# Reading a Nanobody Interface on a Putative TM Nitroreductase

The patch covered by this nanobody is mixed: greasy side chains lie along a strand and its neighbouring loops, with acidic residues and an exposed arginine close by. It belongs to a putative TM nitroreductase from Anaerosporobacter, and the stretch shown may be only one domain of it. Every structure and every effect on binding described here was computed by a prediction model, not measured in a laboratory.

Target sequence: MDMYEAIWRRKSIYHYNMEALDEQMLRNIRAFLDRQILIKEDCKVDYAILCQLEQKKPIMNELGVEAPYFMVIYEHEVERYYLNAGYLLGQLSLYITSKGLGSCFVNMSFGKRGKGDKRIIAALAFGKPKTSSRLEPHKPKRIPIDYLCVYKEEVSQDIKKVMKAASVSPSCMNSQPWRFVVYHNRIHIFLKKDRMIKKWFHSEQMVDMGFMLSNLLMEAENLWLTTTIDYVDNLVEKPVKNYVYILSVVFE

Starting binder: QVQLVESGGGLVQPGGSLRLSCAASRSIFDALLTGWYRQAPGKERESVASHIGRTTIIYADSVKGRFTISRDNAKNTVYLQMNSLKPEDTAVYYCTTRGPDSIELSWGQGTQVTVSS

Co-folded model of the target and the binder:
Amino acid sequence: MDMYEAIWRRKSIYHYNMEALDEQMLRNIRAFLDRQILIKEDCKVDYAILCQLEQKKPIMNELGVEAPYFMVIYEHEVERYYLNAGYLLGQLSLYITSKGLGSCFVNMSFGKRGKGDKRIIAALAFGKPKTSSRLEPHKPKRIPIDYLCVYKEEVSQDIKKVMKAASVSPSCMNSQPWRFVVYHNRIHIFLKKDRMIKKWFHSEQMVDMGFMLSNLLMEAENLWLTTTIDYVDNLVEKPVKNYVYILSVVFE
Amino acid sequence: QVQLVESGGGLVQPGGSLRLSCAASRSIFDALLTGWYRQAPGKERESVASHIGRTTIIYADSVKGRFTISRDNAKNTVYLQMNSLKPEDTAVYYCTTRGPDSIELSWGQGTQVTVSS
């Protein structure tokens, strides 16, 4: 299975064999991360791989997932950092899935671990799935694509496939905060704010958006669609209530 | 190791155009990154335009709409079409690439672009 097929096969795995991966697999995972080119090239992501098997204390997370490994993202105050971090997590998730391993995207913005005062704000749990996790028919409730997308023009079947790939991305609390305005040659991407929480939870939602963007761009690549990432100035003349413009993907 | 040789730089007036070329000694078809960086005097090297993977293109905000990156896989050549040039575009332009199995970037020697009024 390649990384393109992994978009459709990836699911959250909650139960793992608590055994070490072989050394070559761990080397391949680390090399994969080191080679990644991120959508903001000059913004490095501060991450680490934590091995639960070498820790006396559980690596705490909101979902209570017990896994042998966690790729963790530390907090940072740089523009578009969390978008980049989500993208990297998304790329790793597809790679892990392509190797027959399981993963689970978790939010860990509750504590400090391993880097002085820096908080862990997100992670990807990973390892060999237990047989029971492989057999579980768990499918998260997905928002119908017609609620996520406003189609302003007729679009190709390829763009519809790209939108479908984006829509199957995991997110914090399954919030699915992405909203799309779609033309025949471009997608404008918006973040929908949570009405129940007025305060800006920028880091967690931007990680969700970056993870989604990983799936979106990988499907575009699978379909040989040339894309340009564009941050359109003044796309929205006036603020739209409950929505924040993030970026556009322009097709050639 | 891949060798990269840039050409096409020179002197041009504001509003003019130049086309940079970068010849690679090996195939660039499977490169994880193929792109252009620039360094102005007294400034840090910055990304200008990049192909990431097979089909994703990113431009620096300062050049979007004016510059176009392209490549010819049959010739192992990367291009940068620079239109509506400004004095602020004056820099040494470097071609770079990262192969599918490399963690390091390969760099060319650079080509000077000077935009003077």

Residues are numbered sequentially along each chain. In the starting pose, the binder's CDR2 did much of the work. The backbones of T55 and I57 paired with the target strand at T227 and I229, R54 lay against target residues E221 and W224, and I58 sat on target residues I39 and I229. From CDR1, L32 met the target's R35 and L33 met its I37. From CDR3, R98 and P100 hydrogen-bonded to R35. In the framework, K64 formed a salt bridge with the target's D230.

Each variant below was built on the running best, the strongest predicted design up to that point.

## 1. L32W

Here's what L32W did to this binder: it lowered predicted affinity by a large margin. L32, in CDR1, had rested against the target's R35. With tryptophan there, the model gave no pose it could trust, so there were no new contacts to read. Tryptophan is much bulkier than leucine, and the space beside R35 may not have room for it. The swap was dropped.

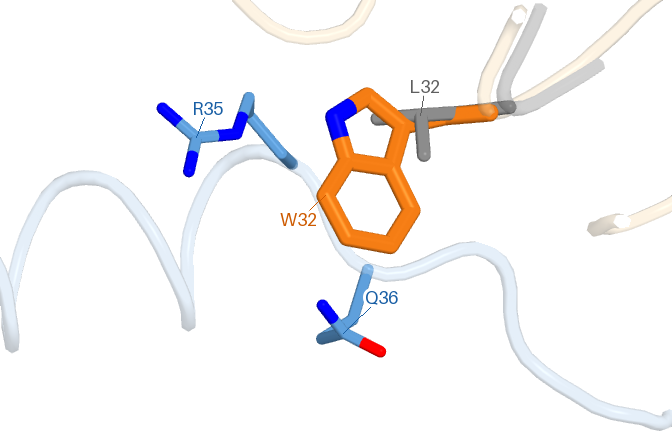
Close-up of L32W, with the old side chain in gray, the new one in orange and target residues R35 and Q36 in blue. The close-ups each come from a single predicted structure, whose polar contacts are dashed; the description keeps to bonds found in a majority of the models.

## 2. I103L

When I103L was introduced into the running best, predicted binding to the target improved. I103, in CDR3, had made only slight contact with target residues D34 and R35, while L103 settled firmly against both. The two side chains are equally greasy and equal in size, so the difference probably lies in leucine's shape, which seems to suit this spot better. The swap was kept, and the running best now carried L103.

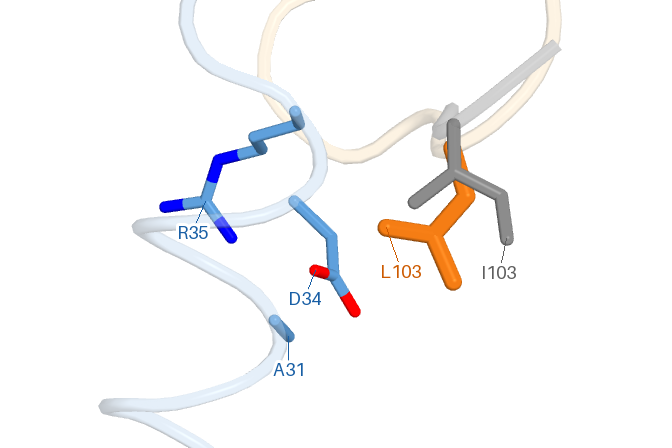
Close-up of I103L with target residues A31, D34 and R35.

## 3. L33F

With L33F introduced, the predicted affinity of the binder for the target fell. L33, in CDR1, lay against the target's I37. F33 kept that contact and also touched E41, so the contact list grew while the prediction worsened. One possible reason is that the larger aromatic ring crowded a space that leucine filled well. The running best kept L33.

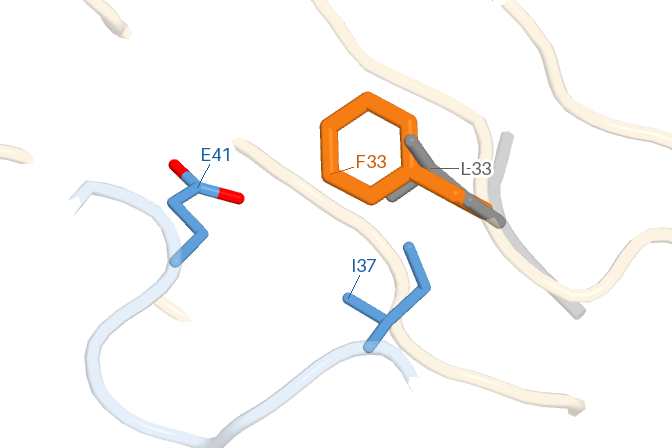
Close-up of L33F with target residues I37 and E41.

## 4. I58H

Here's what I58H did to this binder: it sharply lowered predicted affinity. I58, in CDR2, had sat against two greasy target residues, I39 and I229. The histidine variant had no reliable modelled pose. Histidine is polar, and it probably made a poor partner for two isoleucines. I58 stayed.

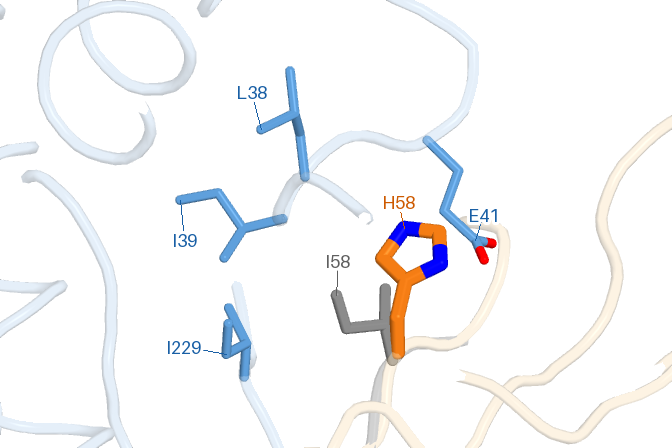
Close-up of I58H, the variant laid onto the earlier design's pose, with target residues L38, I39, E41 and I229.

## 5. R54Y

When R54Y was introduced into the running best, predicted binding was greatly weakened. R54, in CDR2, lay against the target's E221 and W224. Y54 touched the same two residues, and its backbone gained a hydrogen bond to E221. Elsewhere, the binder's R98 lost its contact with I37. The new contacts alone would not have suggested so large a drop, but tyrosine lacks arginine's positive charge, which may matter beside acidic E221. The swap was not carried forward.

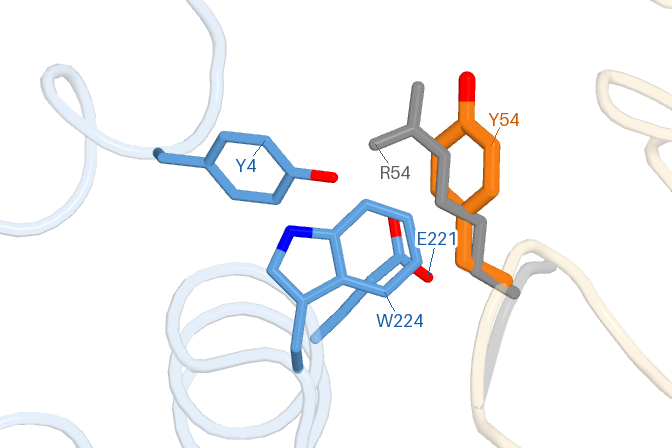
Close-up of R54Y with target residues Y4, E221 and W224.

## 6. R98L

With R98L introduced, the predicted affinity of the binder held roughly steady. The side chain of R98, in CDR3, had hydrogen-bonded to the backbone of the target's R35 while also lying against R35 and I37. L98 kept the packing but lost the hydrogen bond. Around it, the binder's L32 reached I37 and the backbone of S102 gained a hydrogen bond to R35, while L103 let go of R35. These gains and losses may have roughly cancelled out. With no predicted improvement, the running best kept R98.

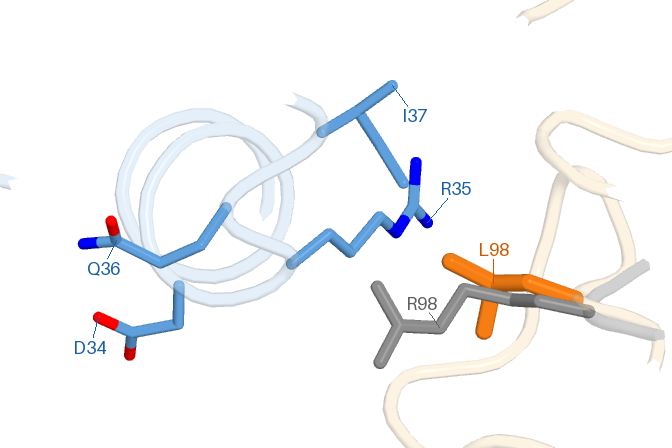
Close-up of R98L with target residues D34, R35, Q36 and I37.

## 7. L103E

Here's what L103E did to this binder: it lowered predicted affinity by a wide margin. L103, the CDR3 leucine gained earlier, had been resting on the target's D34 and R35. No dependable pose emerged with glutamate in its place. R35 might have welcomed a negative charge, but D34 carries one of its own, and repulsion there is a likely part of the problem. L103 remained.

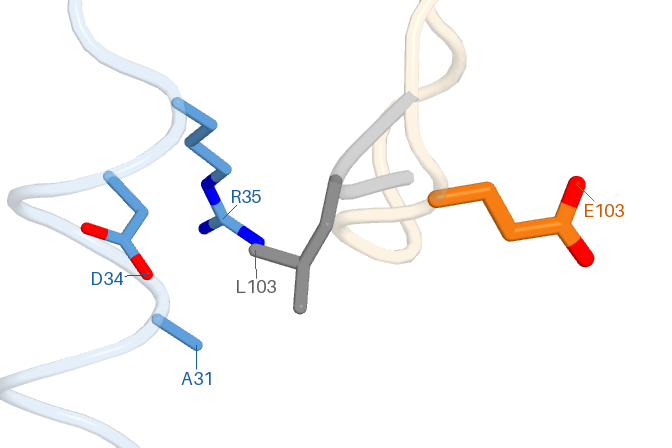
Close-up of L103E with target residues A31, D34 and R35.

## 8. I58R

When I58R was introduced into the running best, predicted binding was severely weakened. This was the same CDR2 position as in I58H, where isoleucine met the target's I39 and I229. R58 formed a salt bridge with E41, and its side chain hydrogen-bonded to the backbones of L38 and I39. In exchange, the packing against I39 and I229 disappeared, as did the hydrogen bond from the binder's S50 to E41. The new polar contacts probably did not repay the loss of a greasy side chain among greasy neighbours. I58 stayed again.

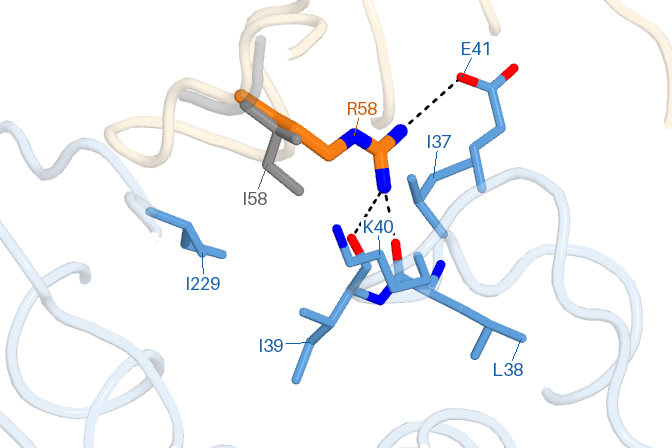
Close-up of I58R with target residues I37, L38, I39, K40, E41 and I229.

## 9. T55K

With T55K introduced, the predicted affinity of the binder fell steeply. T55, in CDR2, was in close quarters: it touched the target's E221, W224 and L225, its side chain hydrogen-bonded to the backbone of L225, and its backbone paired with that of T227. The lysine variant gave no pose worth trusting. Lysine is far longer than threonine and probably could not fit into so close a contact, even with acidic E221 nearby. The swap was set aside.

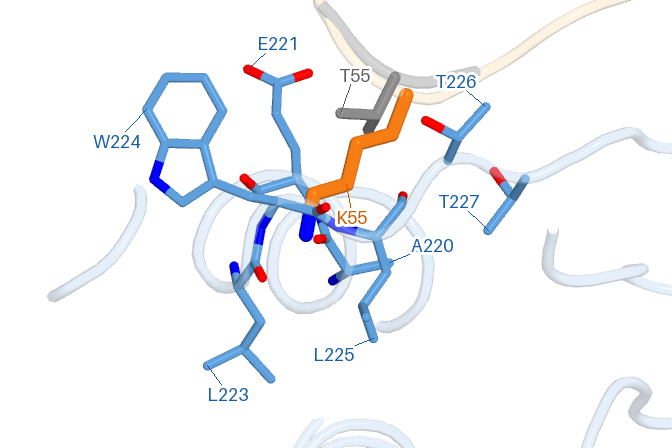
Close-up of T55K, the variant laid onto the earlier design's pose, with target residues A220, E221, L223, W224, L225, T226 and T227.

## 10. T56D

Here's what T56D did to this binder: it cut predicted affinity heavily. T56, next along CDR2, rested against the target's I229. With aspartate, the model could not settle on a credible pose. A negative charge facing a greasy isoleucine is a likely source of trouble. The running best kept T56.

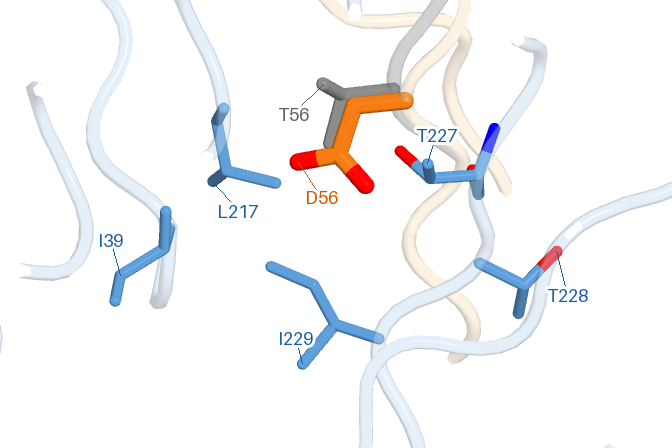
Close-up of T56D, the variant laid onto the earlier design's pose, with target residues I39, L217, T227, T228 and I229.

## 11. L32H

When L32H was introduced into the running best, predicted binding became much weaker. At this CDR1 position, H32 still touched the target's R35, as L32 had. The visible losses were in CDR3, where R98 came away from I37 and L103 from R35. Histidine is more polar than leucine and has a ring where leucine is compact, so it may have disturbed the packing nearby. L32 was retained.

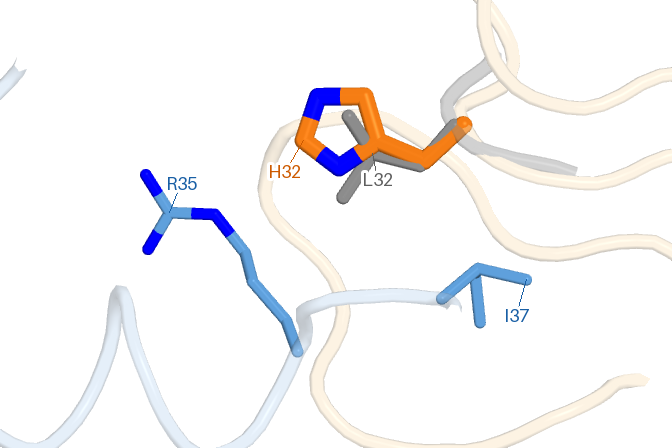
Close-up of L32H with target residues R35 and I37.

## 12. L33A

With L33A introduced, the predicted affinity of the binder dropped by a large amount. A33, in CDR1, still touched the target's I37, but the binder's S50 lost its hydrogen bond to E41 and R98 lost its contact with I37. Alanine is much smaller than leucine and probably left space unfilled. L33 stayed in the running best.

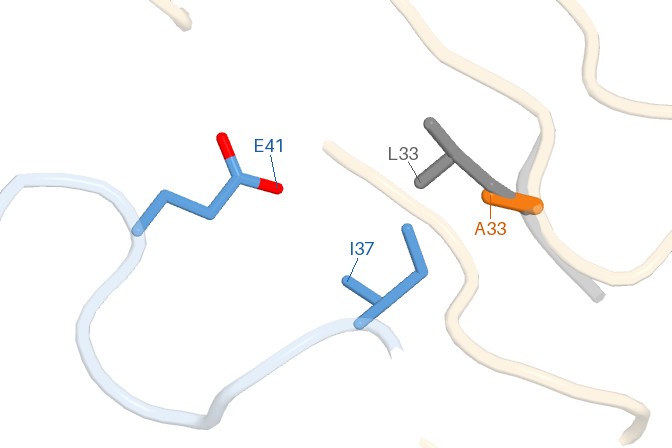
Close-up of L33A with target residues I37 and E41.

## 13. G53R

Here's what G53R did to this binder: it raised predicted affinity. G53, in CDR2, had made only glancing contact with the target's E221. R53 formed a salt bridge with E221, lay against it, and hydrogen-bonded to Y87, while the neighbouring T55 picked up contact with T226. The pairing of opposite charges is the likeliest reason for the gain. The swap was kept, so the running best now carried both L103 and R53.

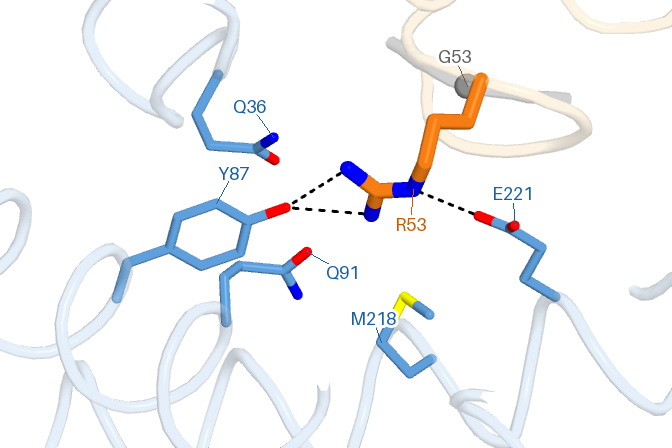
Close-up of G53R with target residues Q36, Y87, Q91, M218 and E221.

## 14. I57S

When I57S was introduced into the running best, predicted binding was drastically weakened. I57, in CDR2, touched the target's T226, and its backbone paired with T227 and I229. The serine variant had no pose the model could stand behind. Serine can form the same backbone bonds in principle, so the loss of isoleucine's size and greasiness is the more likely cause. I57 was kept.

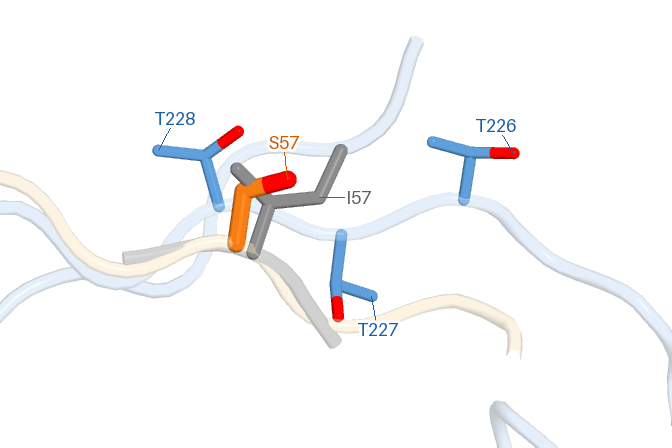
Close-up of I57S with target residues T226, T227 and T228.

## 15. S102G

With S102G introduced, the predicted affinity of the binder declined. S102, in CDR3, had only brushed the target's R35, and G102 did the same. The changes lay elsewhere: T56 lost I229, the backbone of P100 lost its hydrogen bond to R35, and L103 lost R35. The contacts at position 102 itself do not explain the result. S102 stayed.

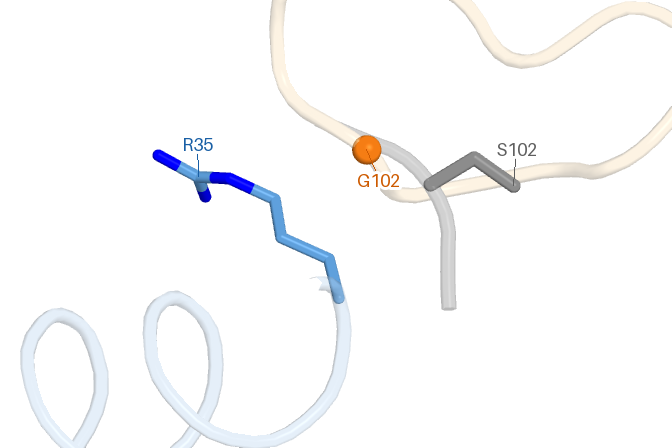
Close-up of S102G with target residue R35.

## 16. R54H

Here's what R54H did to this binder: it lowered predicted affinity greatly. R54, in CDR2, had lain against the target's E221 and W224, but H54 touched only W224. T56 gained a hydrogen bond to T227, while T55 lost its contacts with W224, L225 and T226. Histidine is smaller than arginine and usually uncharged, so it was probably a weaker partner for E221. R54 was retained.

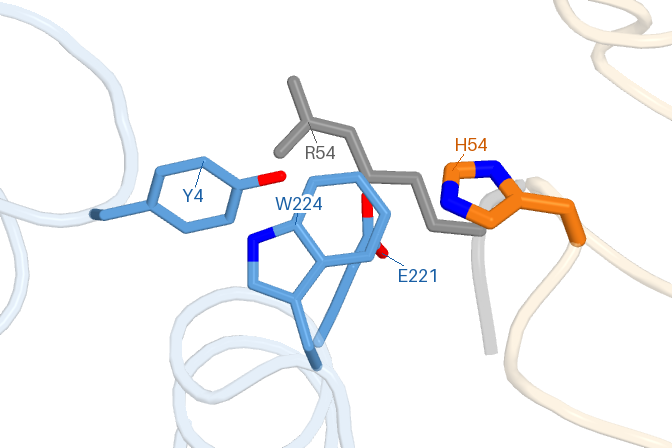
Close-up of R54H with target residues Y4, E221 and W224.

## The design that came through

The overall best was the starting binder with I103L and G53R. Its predicted affinity was far better than the start's, and its interface was modelled with confidence.

Final binder: QVQLVESGGGLVQPGGSLRLSCAASRSIFDALLTGWYRQAPGKERESVASHIRRTTIIYADSVKGRFTISRDNAKNTVYLQMNSLKPEDTAVYYCTTRGPDSLELSWGQGTQVTVSS

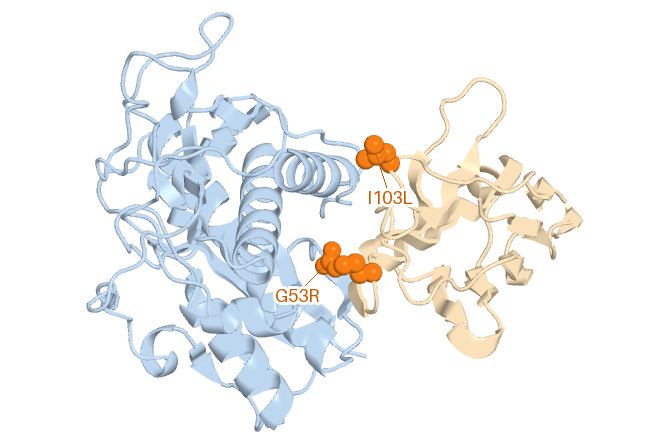
The whole final complex, with the target in pale blue, the binder in pale orange and the side chains that differ from the start as orange spheres.

## What this target wants from a binder

The predictions favor a CDR2 that lies along the target strand from T227 to I229 and keeps its side chains matched to what they face. Position 58 calls for a greasy side chain against I39 and I229; neither histidine nor arginine served, even though arginine found a salt bridge. Position 57 favored isoleucine over serine. Positions 55 and 56 favored threonine, with lysine disfavored at the first and aspartate at the second.

Near acidic E221, the predictions favor positive charge. Arginine helped at position 53, and at position 54 it outperformed both tyrosine and histidine. Lysine's failure at position 55 shows that charge helps only where the side chain has room.

In CDR1, leucine was the best residue tried at positions 32 and 33. At 33, both a larger and a smaller side chain did worse, which points to a snug fit against I37. At 32, beside R35, both ring-bearing replacements did badly.

In CDR3, leucine at position 103 suits D34 and R35 better than isoleucine, and glutamate is best avoided. Position 98 looks more tolerant, since arginine and leucine came out about even. Serine is favored over glycine at position 102, for reasons the contacts leave open.

The broader lesson is that a new contact is not automatically a gain: several variants added one and were still predicted to bind less well.